The starting design is a 94-residue helical minibinder directed at a mannitol repressor from Pseudomonadota. All structures and effects on binding described here are inferred by computation, not observed in experiments.

Target sequence: MNFDDLSSEELDQHVMERLVFAEEELSPILKGHLFIEKVLETLISRNLVEPKAFFRSTRSYDLKVDLAFAMGLLNNKYYSAFKAINKVRNNYAHKHDYKVTLEELNAFKFDWVEVQNKAFAVACEKSIGEGASIATMFLCWKAIHLLDKQED

Starting binder sequence: RIDEMLDRMEEKFAKFELLSSEVDSDNERAARIKRSMKKYIAMILGNILFYASTGRNDKKALERLDKKLDKIEKRMDKRIDEIEEVLKEEEKRR

The predicted pose of the binder on its target:
């Protein structure tokens, strides 16, 4: 289906159902982790001659982030942040009482402007969950810049 | 450029989050505005991912994406205005 044939409301529903919000019950960190994984798959695929051969088997997030870094598709800041969210996601998936820490969320950030730093600080004052949500969203926003830039 | 649009919208989202944090937690109008903003963020992320993943990176596809993002940004602007109105109304009552 072509996005150009959809009204704004139909596009919203289509996008939410297929690309970003397939799992409405998932936490913001789990949703962001899934989004970043799709970004990594897109980046890798665009830079392989035969991406089907690589993706014939299920590939872990760790493998994809390491491969993207090794291929020069991520700089050190992106690599570090993408590893950090994976660590947090794994903790959520495997620990019943896990609560993310401020230190862990700070590992998501790089190159934030003043208003982003302020928004994160205020969110964390309300709860670490609010801080997690906004830090994850800012990281997803960093990730989509990779999709727009191909010269790096 | 899409990069410049994304940077601008990211700053608007951060501004919105900062403003919305000052609104009372039980304000139902503010809650609806926050849900709309989350939807617009999801739309931006999804549209960029869809564009990048479909392999249709031609000039026309980029122009269509740019127009869609411009519409979404205008909706974000409206939600920022609305949350500012809510904040002003709450400040008057204090």
């Amino acid at each position: 289906m072509n996005f150009d044939d959809l009204s704004s409301e139909e596009l919203d529903q289509h996008v939410m159902e297929r690309l970003v919000f397939a799992e409405e019950e998932l936490s913001p960190i789990l949703k962001g982790h899934l989004f970043i994984e799709k970004v990594l798959e897109t980046l890798i695929s665009r830079n392989l001659v035969e991406p089907k051969a690589f993706f014939r088997s299920t590939r872990s997030y760790d493998l994809k982030v390491d491969l993207a870094f090794a291929m020069g598709l991520l700089n050190n800041k992106y690599y570090s942040a993408f590893k950090a969210i994976n660590k947090v996601r794994n903790n959520y998936a495997h620990k019943h009482d896990y609560k993310v820490t401020l230190e862990e969320l700070n590992a998501f950030k790089f190159d934030w402007v003043e208003v982003q730093n302020k928004a994160f600080a205020v969110a964390c004052e309300k709860s670490i969950g609010e801080g997690a949500s906004i830090a994850t969203m800012f990281l997803c926003w960093k990730a989509i810049h990779l999709l727009d830039k191909q010269e790096d | 450029r899409i990069d410049e649009m994304l940077d601008r919208m990211e700053e608007k989202f951060a501004k919105f989050e900062l403003l919305s944090s000052e609104v009372d937690s039980d304000n139902e109008r503010a809650a609806r505005i926050k849900r709309s903003m989350k939807k617009y963020i999801a739309m931006i992320l999804g549209n960029i991912l869809f564009y990048a993943s479909t392999g249709r990176n031609d000039k026309k596809a980029l122009e269509r994406l740019d127009k869609k993002l411009d519409k979404i940004e205008k909706r974000m602007d409206k939600r920022i205005d609305e949350i500012e109105e809510v904040l002003k109304e709450e400040e008057k009552r204090r």

The binder lays its first two helices across a mostly helical surface. On binder helix 1, D3 and D7 hydrogen-bond to target H145, L6, M9 and E10 gather around target W141, and F13 lies against target M137 and F138. Further along, A14 meets target V115, Q116 and F138, and L18 meets target K118, A119 and V122. Binder helix 2 sets I41, I44, L45, I48, L49 and A52 against a largely nonpolar patch that includes target F35, M137, W141, I144 and L147.

Each trial is compared with the parent sequence, meaning the best design up to that point. Residues belong to the binder unless identified as the target's.

## Trial 1: L18I

With L18I, predicted affinity increases. Isoleucine keeps leucine's contacts with target K118 and A119 but no longer reaches target V122. Elsewhere, E10 trades packing against target Q116 for target F138, and a backbone hydrogen bond appears between A52 and target R46 as another, between D3 and target D148, is lost. The β-branched side chain may let helix 1 settle more favorably, although the local contacts alone do not explain the gain. L18I is carried forward.

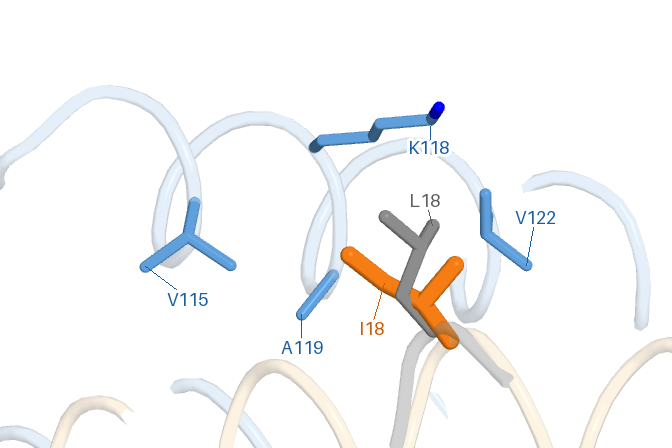
L18I with target V115, K118, A119 and V122, showing the old side chain in gray, the new one in orange and target residues in blue. Dashes in these pictures mark polar contacts in a single prediction; the text follows the consensus of the predictions, so the two can differ.

## Trial 2: I44L

I44L ranks about the same as the parent sequence and is not kept. Either isomer rests against target W141 from helix 2. Around that tryptophan, F13 gains contact while M9 and L45 lose it, suggesting that packing is redistributed with no net benefit.

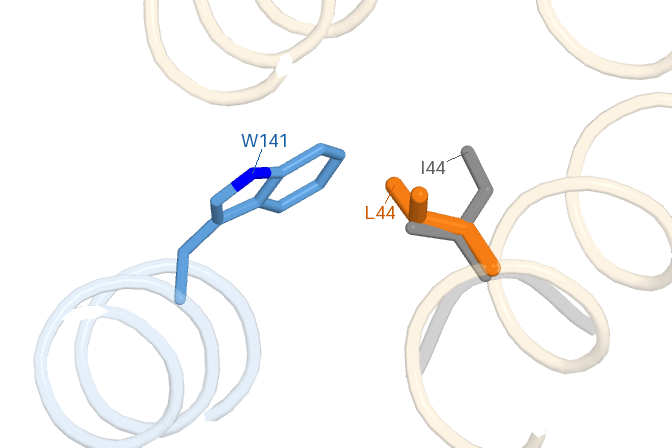
I44L beside target W141, with the old binder superimposed on the new pose.

## Trial 3: K38F

K38F leaves predicted binding essentially unchanged. The helix 2 lysine has no persistent partner on the target, whereas phenylalanine reaches target M137. Aromatic rings generally pair well with methionine, but here the new contact, accompanied by loss of the bond from A52 to target R46, brings no advantage. K38 stays.

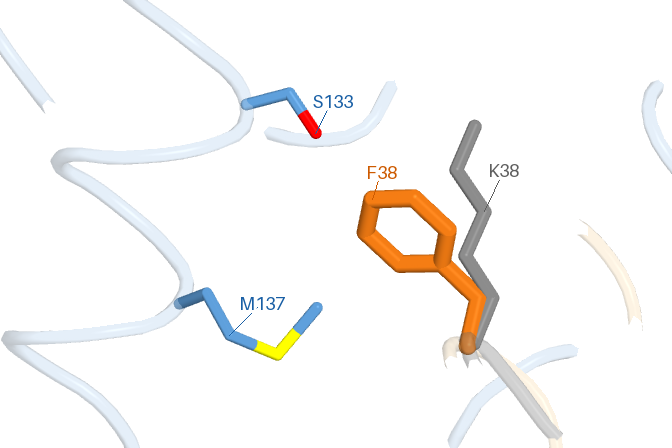
K38F near target S133 and M137, with the old binder overlaid on the new pose.

## Trial 4: N57R

Predicted affinity holds steady with N57R. The loop asparagine only grazes target E151, and arginine brings a positive charge close to target R46. A flexible side chain in a loop may be able to accommodate this repulsion. The mutation is not retained.

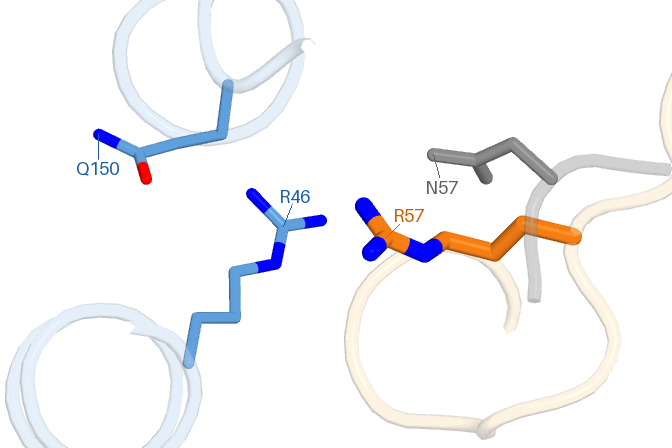
N57R with target R46 and Q150, the old binder being laid over the new pose.

## Trial 5: A14L/I41V

For A14L/I41V, predicted affinity falls sharply. L14 faces the same target residues as alanine (V115, Q116 and F138), and V41 keeps isoleucine's contacts with target M137 and W141. However, the binder shifts, losing the hydrogen bonds from L6 to target W141 and from D7 to target H145, along with the contact between E10 and target F138. Leucine may be too bulky for the space alanine occupies, but this trial cannot separate the two mutations. The pair is discarded.

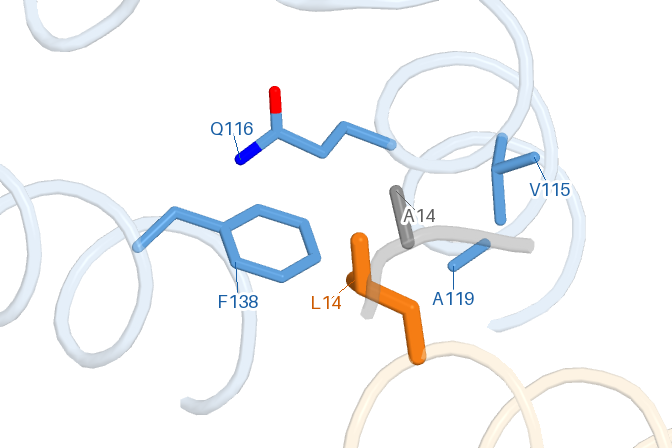
A14L among target V115, Q116, A119 and F138.

## Trial 6: S20N

S20N makes no appreciable difference to the ranking. Serine and asparagine alike only brush target K126, so this helix 1 position appears peripheral. A salt bridge forms between K34 and target E130, and D3 regains its backbone hydrogen bond to target D148, while A52 loses its bond to target R46. The parent sequence stands.

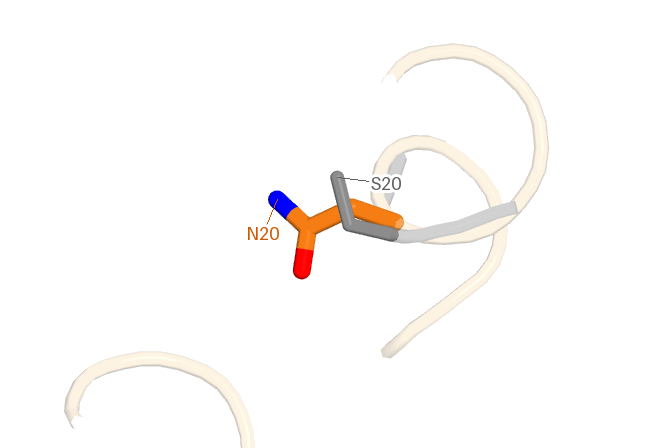
S20N, with no target residue near enough to be drawn.

## Trial 7: L6P

After L6P, the modelled interaction is about as strong as before. Proline lies against target W141 in place of leucine's partners, target I144 and H145. The backbone hydrogen bond to target W141 persists, but D3 loses its hydrogen bond to target H145. Proline usually destabilizes helices, and its tolerance here may reflect a position near the start of helix 1. It is not adopted.

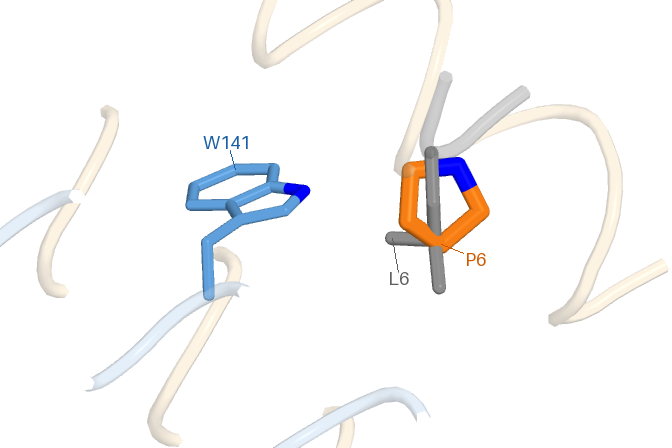
L6P against target W141, with the old binder superimposed on the new pose.

## Trial 8: I41T/I44L

I41T/I44L ranks roughly level with the parent sequence. The smaller, more polar threonine gives up target M137 but still touches target W141, as does either residue at position 44. F13 again replaces M9 against that tryptophan, as with I44L alone. Contact between position 41 and the target methionine thus seems dispensable in this setting. Neither mutation is kept.

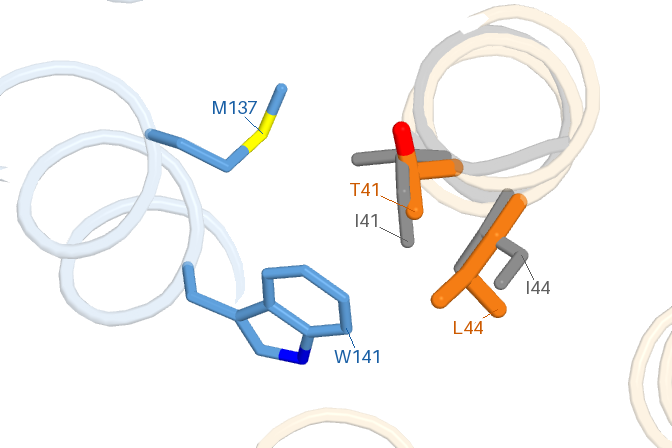
I41T/I44L with target M137 and W141, the old binder being overlaid on the new pose.

## Trial 9: A14Q

With A14Q, predicted binding is much weaker. Glutamine remains against target V115 and Q116 but loses alanine's contact with target F138. Other parts of helix 1 also disengage: E10 from target F138, E11 from target V115, and D3 from its hydrogen bond with target H145.

Here the loss traces to position 14 alone. Since the variant carrying nonpolar leucine also fares badly, size is a likelier cause than polarity, with alanine presumably allowing the helix a close approach. A14 stays.

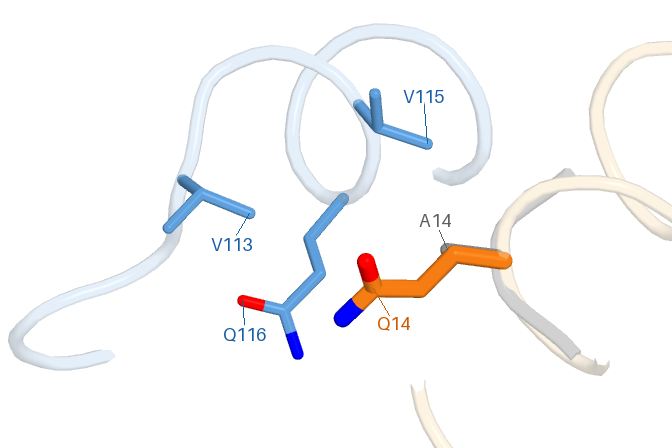
A14Q near target V113, V115 and Q116, with the old binder laid over the new pose.

## Trial 10: I41V/L45F

With I41V/L45F, the modelled interaction gets stronger. F45 preserves leucine's contacts with target F35, C140, W141 and I144 and extends to target M137. One helical turn away, V41 still meets target M137 and W141. The bond from A52 to target R46 is lost.

A broad ring plausibly suits this patch of aromatic and sulfur-containing side chains, and the shorter valine may leave it room. Neither mutation is tested alone, so the gain belongs to the pair. Both join L18I in the parent sequence.

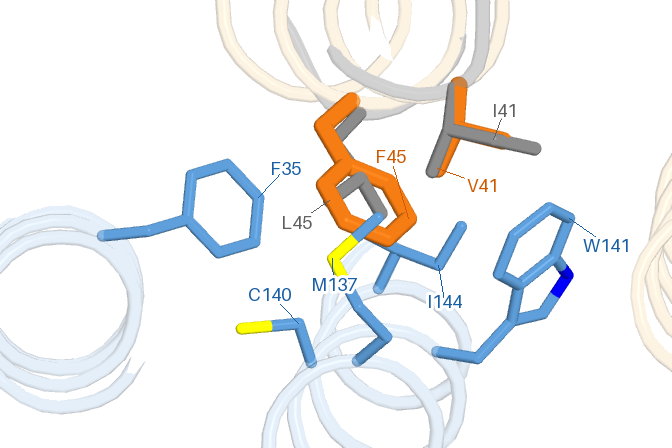
I41V/L45F with target F35, M137, C140, W141 and I144, the old binder being superimposed on the new pose.

## Trial 11: D7T

D7T has little effect on predicted affinity. Aspartate hydrogen-bonds to target H145, which threonine scarcely reaches. E10, on the next turn of helix 1, forms its own hydrogen bond to that histidine and may compensate, though it leaves target F138. D7 is retained.

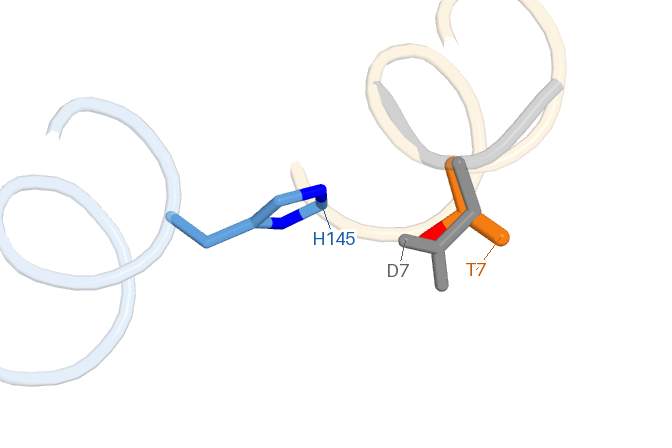
D7T beside target H145.

## Trial 12: I48V

The I48V variant ranks on a par with the parent sequence. Isoleucine spans target I144 and L147, whereas valine, one carbon smaller, touches only the latter. L6 and F45 still cover target I144, which may be why the trimming is tolerated. The mutation is not carried forward.

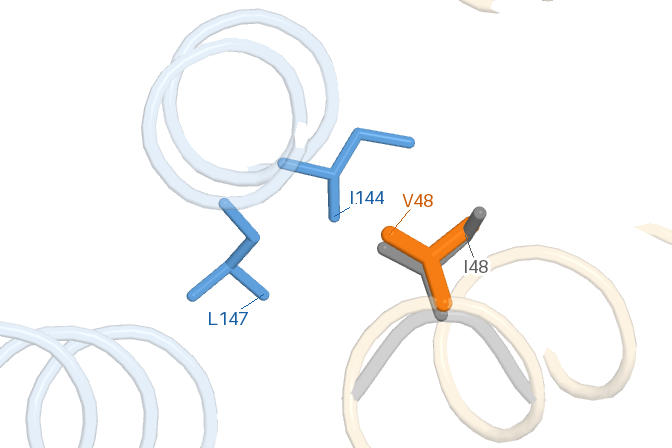
I48V with target I144 and L147.

## Trial 13: E11N/S36L

Predicted binding is much the same with E11N/S36L. Glutamate lies against target V115, while the shorter asparagine only skims target V113 and V115. Position 36 on helix 2 makes no lasting target contact as serine or leucine. Neither site appears to contribute much, and the pair is set aside.

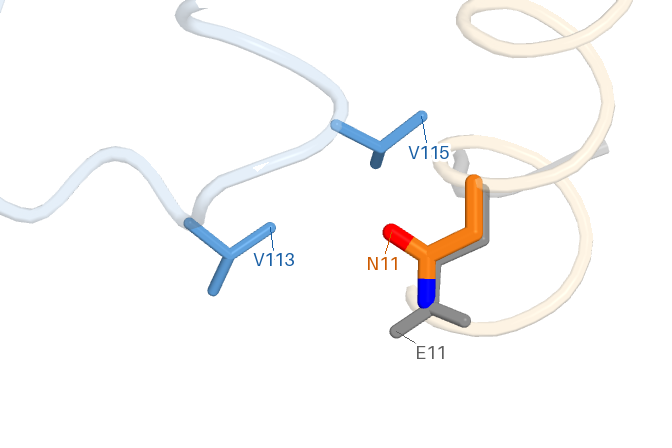
E11N near target V113 and V115.

## Trial 14: F13Y

With F13Y, predicted affinity neither rises nor falls appreciably. Tyrosine keeps phenylalanine's contacts with target M137 and F138 and exchanges target I134 for target W141. The ring common to both probably does the work on this nonpolar surface, and the added hydroxyl finds no hydrogen-bond partner on the target. F13 remains.

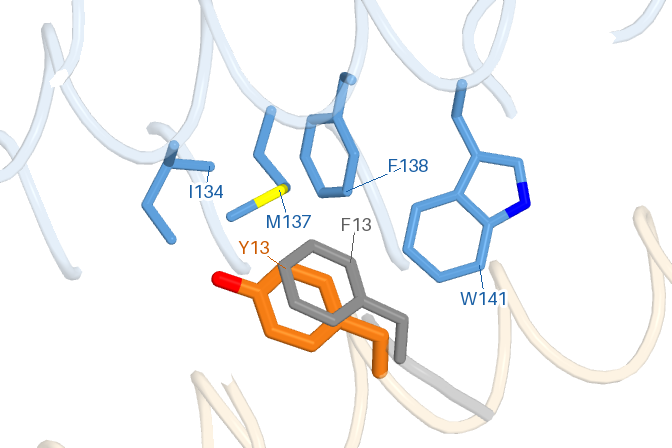
F13Y among target I134, M137, F138 and W141.

## Trial 15: N57R

N57R, now made in the parent sequence containing I41V/L45F, again ranks about the same. Asparagine has no stable target contact here. Arginine hydrogen-bonds to the backbone of target Q150 but also approaches the positive charge of target R46, and the two effects may cancel. The mutation is not kept.

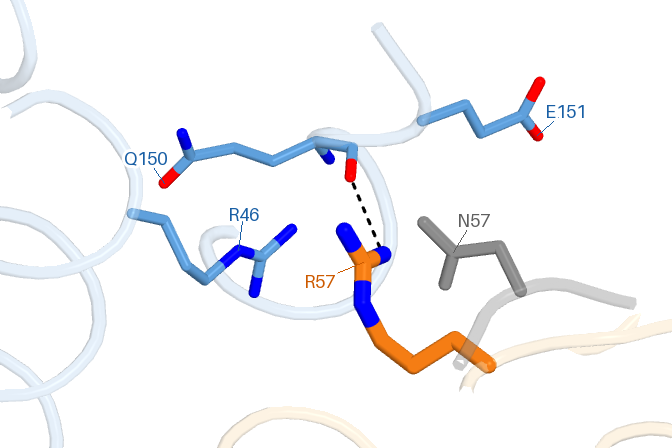
N57R with target R46, Q150 and E151.

## Trial 16: K39I

K39I leaves the strength of the modelled interaction about where it was. Neither lysine nor isoleucine consistently engages the target from this helix 2 position, so the added hydrophobic surface presumably has no partner to bury it. The parent sequence is unchanged.

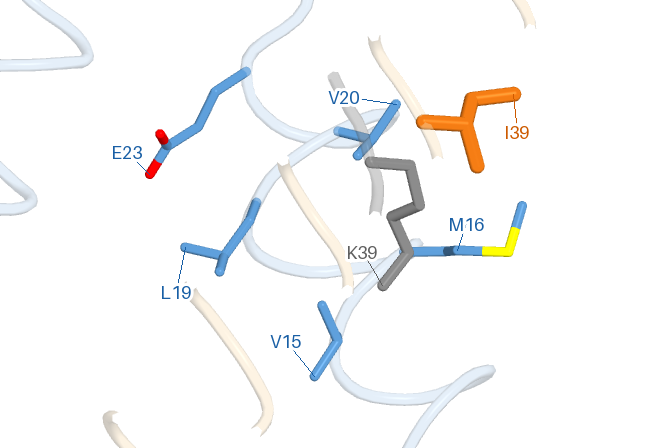
K39I with target V15, M16, L19, V20 and E23.

## Trial 17: E17R/R32Q

E17R/R32Q gives a predicted affinity similar to that of the parent sequence. R17 keeps glutamate's contact with target I134 and adds a salt bridge to target E130, while position 32 has no regular target contact before or after. The binder also shifts on the target. That movement, or the cost of desolvating the charges, may offset the new ion pair. Neither mutation is adopted.

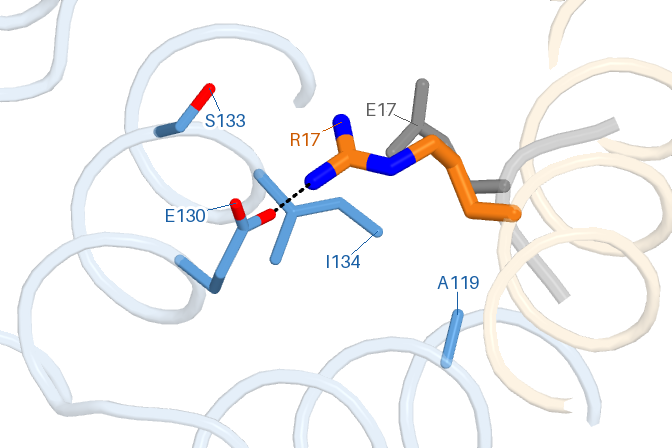
E17R with target A119, E130, S133 and I134.

## The final design

The best design overall is L18I/I41V/L45F, which ranks far better than the starting design and has a confidently predicted interface.

Final binder sequence: RIDEMLDRMEEKFAKFEILSSEVDSDNERAARIKRSMKKYVAMIFGNILFYASTGRNDKKALERLDKKLDKIEKRMDKRIDEIEEVLKEEEKRR

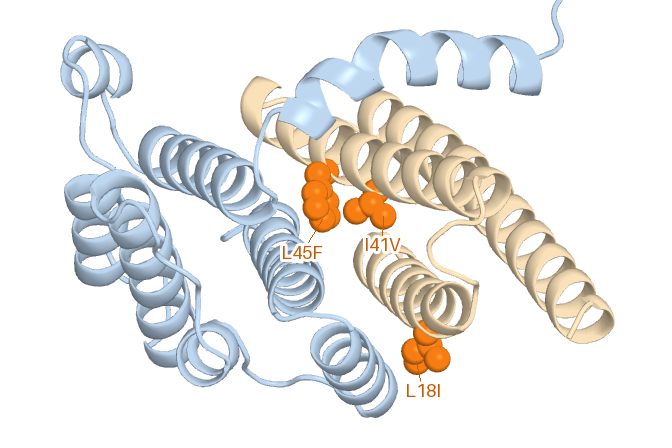
The whole final complex, with the target in pale blue, the binder in pale orange and side chains that differ from the start as orange spheres.

The predictions favor a two-helix face that covers the nonpolar surface around target M137, F138, W141 and I144. On helix 2, they favor aromatic F45 together with compact V41, supported by aliphatic residues at positions 44, 48, 49 and 52. On helix 1, they favor a very small side chain at position 14 and isoleucine over leucine at position 18, and they accept either phenylalanine or tyrosine at position 13. Nonpolar L6 and M9 extend the packing, while D3, D7 and E10 supply hydrogen bonds to target H145 and Q116, although D7 is replaceable.

The main thing to avoid is bulk at position 14, since both variants that enlarge it have much weaker predicted binding. Extra hydrophobic groups at positions 36, 38 and 39, or arginine at positions 17 and 57, offer no predicted gain in the variants tried. The models reward a close fit within the existing interface more than additions around its edge.